# Variants of a minibinder against the transcriptional repressor NrdR

The target was the transcriptional repressor NrdR from Slackia.

Target sequence: MRCPVCGHPESKVVDSRPSDEFNSIRRRRECLKCGNRFTTYERLGDNPIIVVKSDGTTQVFDREKLYRGISIACAKRPNIPNEKKAEIIDDIEAELRAAGRLEIKSKDLGDIVLEHLRGLDDVAYIRFASVYKDFQTVEEFREALEGLQ

Starting binder: SPNMTPQEKRNARNFRRAVQVVDRSLELAAKKKAGTATDGDRAELERLYIEHQRLAAKLIGIL

A model of the two together, with the target as the first chain:
Amino acid sequence: MRCPVCGHPESKVVDSRPSDEFNSIRRRRECLKCGNRFTTYERLGDNPIIVVKSDGTTQVFDREKLYRGISIACAKRPNIPNEKKAEIIDDIEAELRAAGRLEIKSKDLGDIVLEHLRGLDDVAYIRFASVYKDFQTVEEFREALEGLQ
Amino acid sequence: SPNMTPQEKRNARNFRRAVQVVDRSLELAAKKKAGTATDGDRAELERLYIEHQRLAAKLIGIL
């Protein structure tokens, strides 16, 4: 922690107390260079969830990106409230964090989203699947669409 | 979203088109199953299947 006055990287803790309001430990610190006293809050960090693509590259899990994709798939479907779309993302993130799973393959993430959509709306399901399943041929796509009929 | 990158805007546009392709394909497939599809309907469905493949290639990995 750098001193907010002089930028010196070293300080000593002069007091520590739990802080329920911020779900953290509040610490009073004194800069070892200038003596300035300041407060820091130490809490468990939210490590980013990493999405591993099929080509081996990675991206940080982006809640807004996933919400946008789900929203496009659910467009004009009358029985899918906005709260349900946000709930799907909340549930996925919570499950991954509770399992200590901070990396997920893009395909596996897509499969989890599809499981939620399958129980919700068949049209939203196939719309999302059209992008996230690795259909290798036009025939695979045709079979998926005609199988819903 | 006013803060989307150009690539994110292209991805959203392409995905919205893919949704339109799926919607129209489902409509025409239902006509085909019901025996009411015209030759024009069947030709359109084949074009939509091909367009979907082109769109899917652009959208791989958008998660």
């Amino acid at each position: 922690m750098r001193c907010p006055v002089c930028g010196h990287p070293e300080s000593k803790v002069v007091d520590s107390r739990p802080s329920d309001e911020f779900n953290s430990i509040r610490r009073r610190r004194e800069c070892l260079k200038c003596g300035n006293r300041f407060t820091t809050y130490e809490r468990l960090g939210d490590n980013p969830i990493i999405v591993v693509k099929s080509d081996g590259t990675t991206q940080v899990f982006d809640r807004e990106k996933l919400y946008r994709g789900i929203s496009i798939a659910c467009a004009k479907r009358p029985n899918i409230p906005n709260e349900k779309k946000a709930e799907i993302i909340d549930d996925i993130e919570a499950e991954l964090r509770a399992a200590g799973r901070l990396e997920i393959k893009s395909k596996d993430l897509g499969d989890i989203v599809l499981e939620h959509l399958r129980g919700l709306d068949d049209v939203a399901y196939i719309r999302f699947a059209s992008v996230y399943k690795d259909f290798q041929t036009v025939e695979e796509f045709r079979e998926a669409l005609e199988g819903l009929q | 979203s006013p803060n989307m990158t150009p690539q994110e805007k292209r991805n959203a546009r392409n995905f919205r088109r893919a949704v339109q392709v799926v919607d129209r394909s489902l409509e025409l497939a239902a006509k085909k199953k019901a025996g009411t599809a015209t030759d024009g309907d069947r030709a359109e469905l084949e074009r939509l299947y091909i367009e979907h493949q082109r769109l899917a290639a652009k959208l791989i990995g958008i998660l």

All structures and effects on binding described here were computed rather than measured, and are at best reasonable guesses.

## 1. R16->Q

R16, in the binder's first helix, rested against target I72. The variant's predicted affinity came out even with that of the starting design, which remained the reference. Glutamine kept the I72 contact, suggesting that it needed no positive charge.

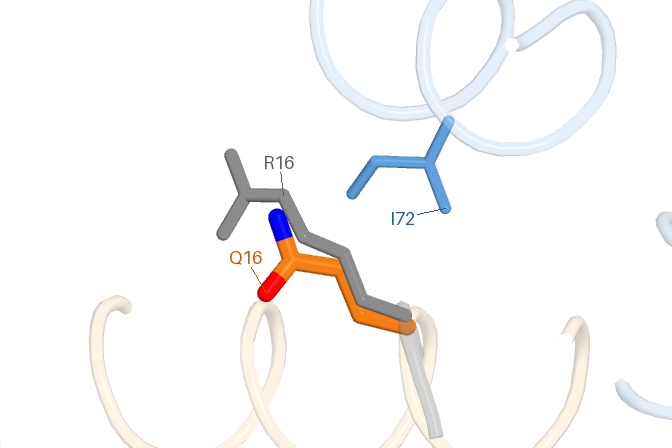
R16->Q beside target I72, with the old side chain gray, the new one orange and the target blue. Throughout, dashed lines are the polar contacts of just the one model drawn; only those that persist from model to model count as bonds in the text.

## 2. H52->F + I62->F

H52, in the binder's second helix, hydrogen-bonded to the backbone of target S130 and touched F141. I62, in its C-terminal tail, made a backbone hydrogen bond to target K65 and touched Y132. The prediction, in short, was far worse, and the pair was dropped.

F52 added target F135 but lost the hydrogen bond, while F62 added G69 and V131. The missing bond or the bulk of either ring could have been responsible.

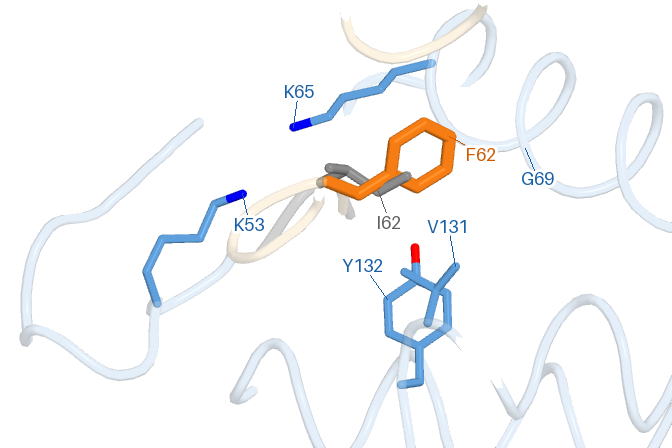
I62->F among target K53, K65, G69, V131 and Y132.

## 3. K33->Y

K33, late in the binder's first helix, lay against target Q149 and hydrogen-bonded to its backbone. Given tyrosine, the binder was expected to bind about as well, so the reference stood. The ring touched Q149 without the bond, which was probably worth little at the very end of the target chain.

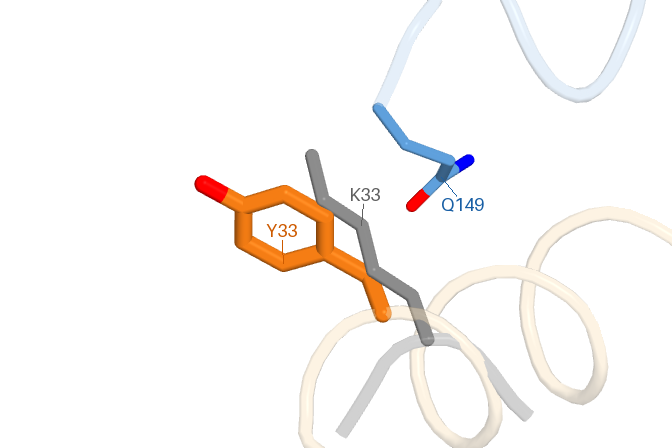
K33->Y next to target Q149.

## 4. G61->D

G61, in the binder's tail, offered only a backbone hydrogen bond to target K53. The variant's computed affinity came out far ahead, and it became the reference.

Aspartate kept that bond, packed against target K53 and S54, and hydrogen-bonded to both the backbone and side chain of S54. A carboxylate accepts hydrogen bonds well and complements a nearby lysine, so it plausibly anchored a flexible tail.

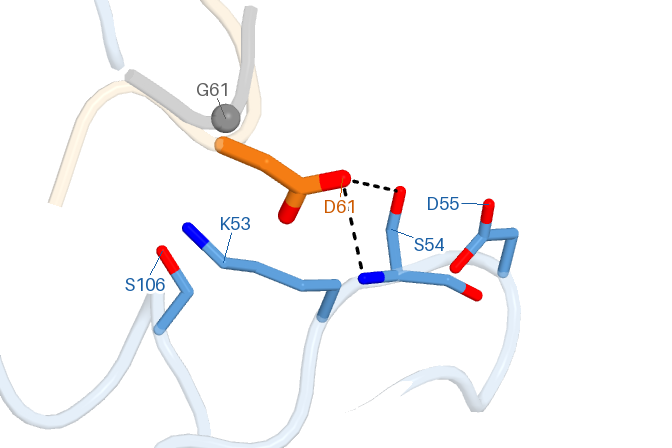
G61->D with target K53, S54, D55 and S106.

## 5. L26->Y

L26, in the binder's first helix, touched target L145 and made a backbone hydrogen bond to Q149. Put briefly, predicted binding was far worse, and leucine stayed. Tyrosine kept both interactions and reached target V123, but binder S25, K32 and L45 lost contacts with target F141 and R142. The larger ring may have unsettled the neighboring packing.

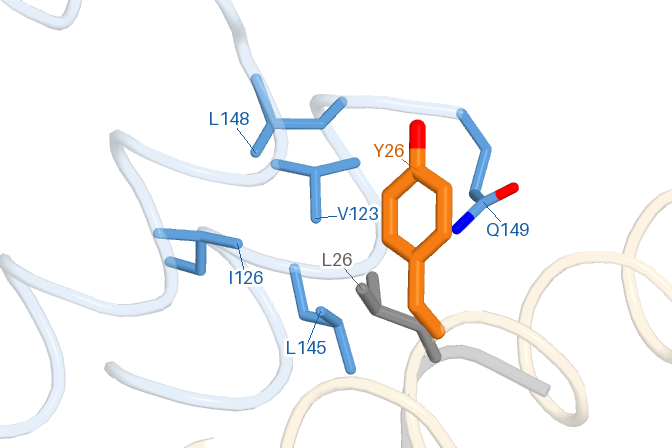
L26->Y among target V123, I126, L145, L148 and Q149.

## 6. L45->F

L45, in the binder's second helix, sat against target F141 and R142. With phenylalanine there, the binder was predicted to bind much as before, and the reference was unchanged. The ring also reached target V138 and L145, but leucine apparently supplied enough nonpolar surface already.

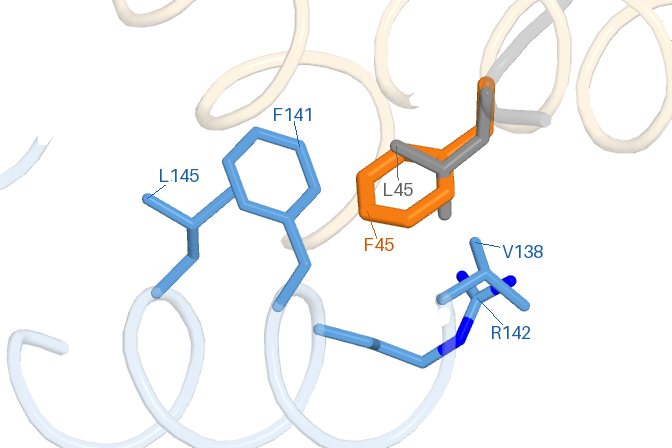
L45->F facing target V138, F141, R142 and L145.

## 7. D61->N

Binder D61 packed against target K53 and S54 and hydrogen-bonded to both. The variant's modelled affinity fell behind that of the reference, so aspartate was kept. Asparagine still touched target K53 and made a backbone hydrogen bond to K65, but lost S54 entirely. Because the two side chains are nearly the same shape, charge and hydrogen-bonding pattern probably made the difference.

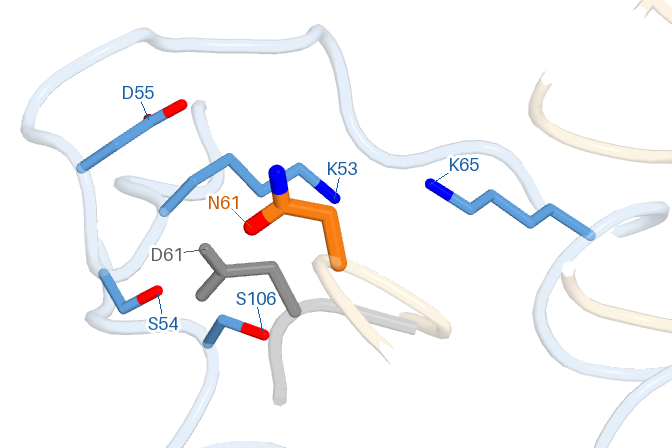
D61->N with target K53, S54, D55, K65 and S106.

## 8. F15->E

F15, in the binder's first helix, covered target G69, I72, F128 and V131. In a word, the predicted effect was neutral, and phenylalanine remained. Glutamate retained only V131 of these and gained a hydrogen bond to target Y132. That bond may have compensated in part, but the contacts did not explain why losing so much nonpolar packing was tolerated.

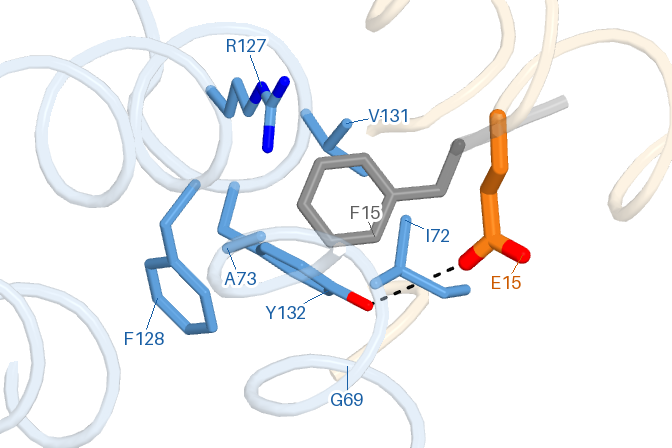
F15->E near target G69, I72, F128, V131 and Y132.

## 9. D61->G + I62->M

In the binder's tail, D61 held target K53 and S54, while I62 made a backbone hydrogen bond to target K65. Given both mutations, the binder was expected to bind less well, and neither was carried forward.

Glycine kept only the backbone bond to K53, and methionine kept the K65 bond while touching target Y132. In light of variant 4, losing the S54 bonds was a likely cost, although this pair did not separate the two effects.

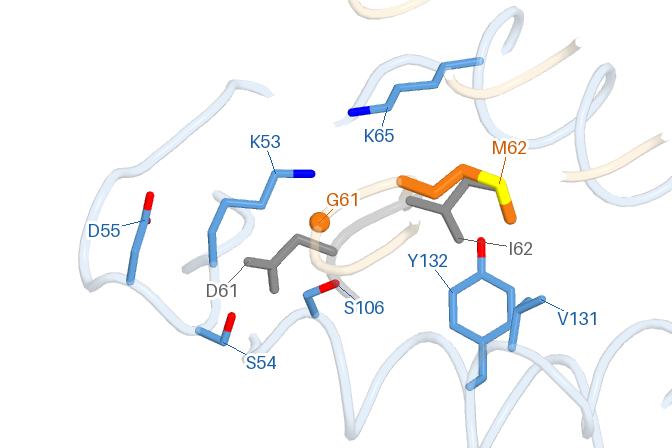
D61->G + I62->M with target K53, S54, K65, V131 and Y132.

## 10. E8->Y

E8, early in the binder's first helix, lay near another negative charge, target D62. The variant's predicted affinity came out far behind, and the reference held.

Tyrosine packed against target K65 and R68 and hydrogen-bonded to R68, so the local contacts did not account for the loss. Glutamate's attraction to those basic residues may have outweighed its repulsion from D62.

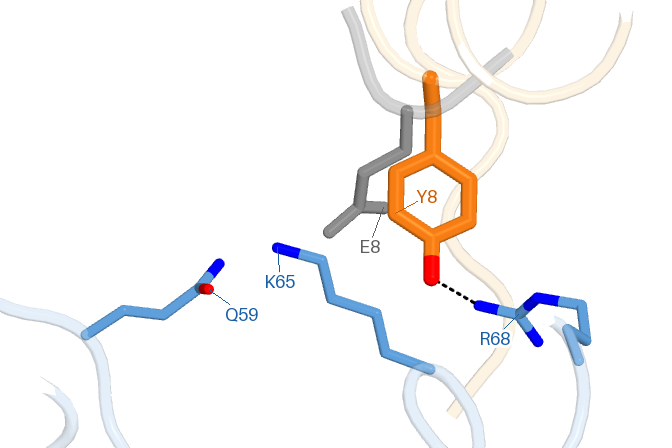
E8->Y beside target Q59, K65 and R68.

## 11. A29->E

A29, in the binder's first helix, only grazed target R142, E146 and Q149. The computed verdict was neutral, and alanine stayed. Glutamate leaned on Q149 but approached the like-charged E146, so a small gain and a small penalty may have cancelled.

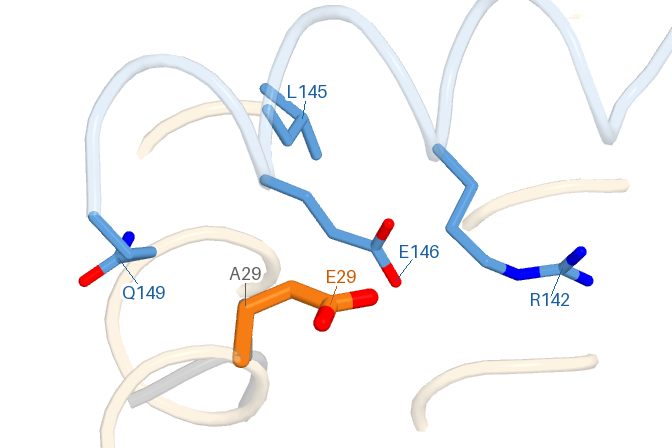
A29->E near target R142, L145, E146 and Q149.

## 12. V22->S

V22, midway along the binder's first helix, pressed against target R127. With serine in its place, the binder was predicted to bind far more weakly, and valine was retained. Serine still touched R127, and no other contact changed to explain the drop. A small polar group presumably filled the space less well and was costly to remove from water.

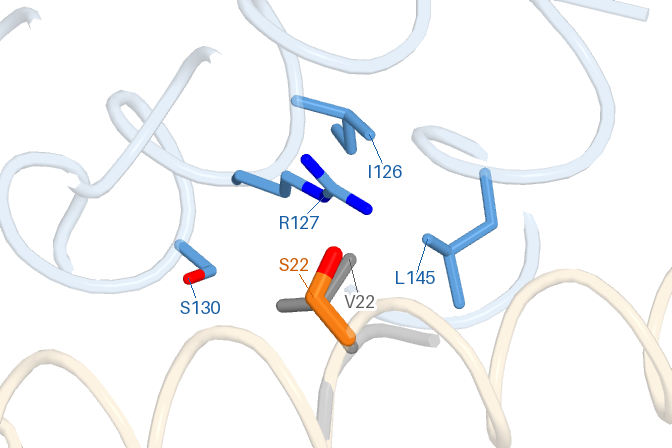
V22->S among target I126, R127, S130 and L145.

## 13. D61->L

Binder D61 linked the tail to target K53 and S54 through hydrogen bonds and packing. The leucine variant trailed the reference in computed affinity and was set aside. Leucine merely rested on K53. Like glycine and asparagine, it made no bonds to S54, which again suggested that they underlay aspartate's advantage.

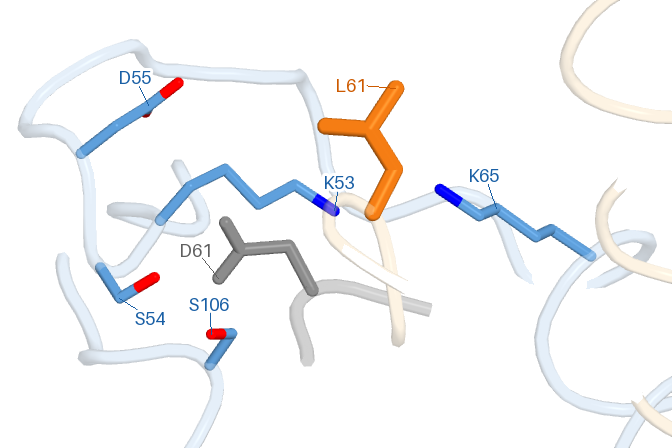
D61->L with target K53, S54, D55, K65 and S106.

## 14. I62->M

In the reference, binder I62 contributed only its backbone hydrogen bond to target K65. In a word, predicted binding was better, and this variant became the reference.

Methionine gave up that bond but settled against target F128, V131 and Y132. Its flexible, unbranched chain probably fitted this largely nonpolar patch better than isoleucine did. The result also pointed to D61->G as the harmful half of variant 9.

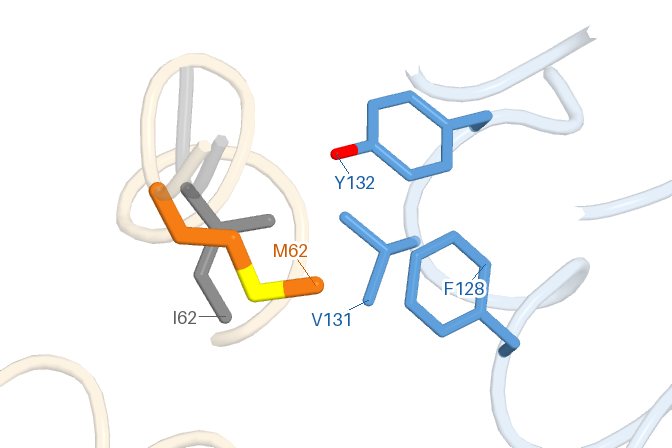
I62->M against target F128, V131 and Y132.

## 15. Y49->W

Y49, in the binder's second helix, hydrogen-bonded to the backbone of target F135, Q136 and T137 and touched F135, T137, V138 and F141. Given tryptophan, the binder was expected to bind about equally well, so tyrosine stayed. Tryptophan lost the hydrogen bonds but still covered T137, V138 and F141, suggesting that a large aromatic surface sufficed.

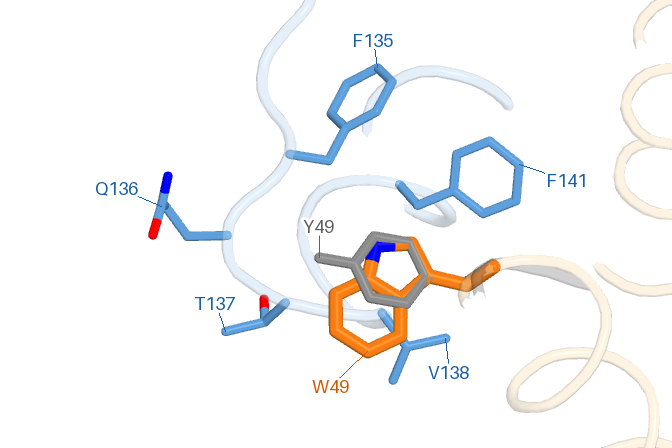
Y49->W beside target F135, Q136, T137, V138 and F141.

## 16. A18->V + H52->N

A18, in the binder's first helix, had no lasting contact with the target. Binder H52 hydrogen-bonded to the backbone and side chain of target S130 and touched S130, F135 and F141. The variant's predicted affinity came out ahead, and both mutations entered the reference.

Valine brushed target R127, S130 and V131, while asparagine preserved the S130 bonds and the F141 contact. Valine may have filled a small gap, or asparagine may have made the same bonds with less bulk, but neither was tested alone.

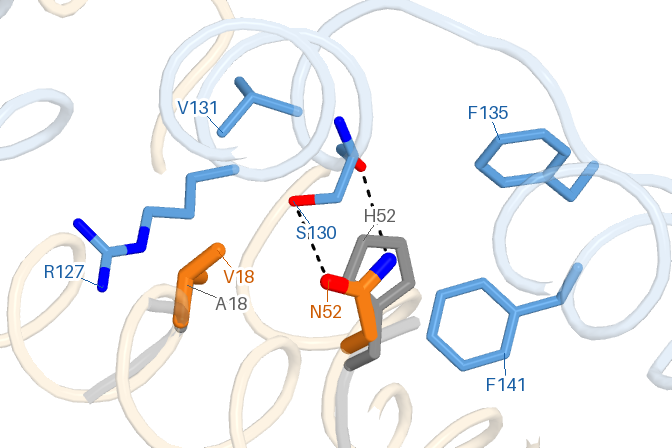
A18->V + H52->N with target R127, S130, V131, F135 and F141.

## What the predictions favored

The best design overall carried A18->V + H52->N + G61->D + I62->M. It was predicted to bind far better than the starting design, and its interface was modelled with confidence.

Final binder: SPNMTPQEKRNARNFRRVVQVVDRSLELAAKKKAGTATDGDRAELERLYIENQRLAAKLIDML

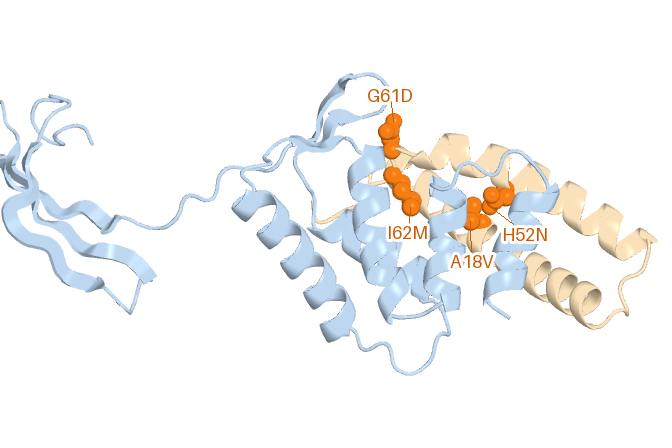
The whole final complex, with the target pale blue, the binder pale orange and the side chains that differ from the start as orange spheres.

The clearest gains lay in the binder's tail. The predictions favored aspartate at position 61, bonded to target K53 and S54, over glycine, asparagine or leucine. At position 62 they favored methionine, lying across target F128, V131 and Y132.

Along the binder's first helix, they favored glutamate at 8 near target K65, nonpolar valine at 22 against target I126 and R127, and leucine at 26 against target L145. The better designs also kept a hydrogen-bonding side chain at binder position 52 for target S130, with asparagine doing best when paired with valine at 18.

Binder positions 15, 16, 29, 33, 45 and 49 each tolerated the one replacement tried. The changes to avoid, besides giving up D61, were tyrosine at 8 or 26, serine at 22, and phenylalanines at 52 and 62 together. No newly introduced aromatic ring improved predicted binding, and this surface appeared to reward well-placed charge and close fit more than added bulk.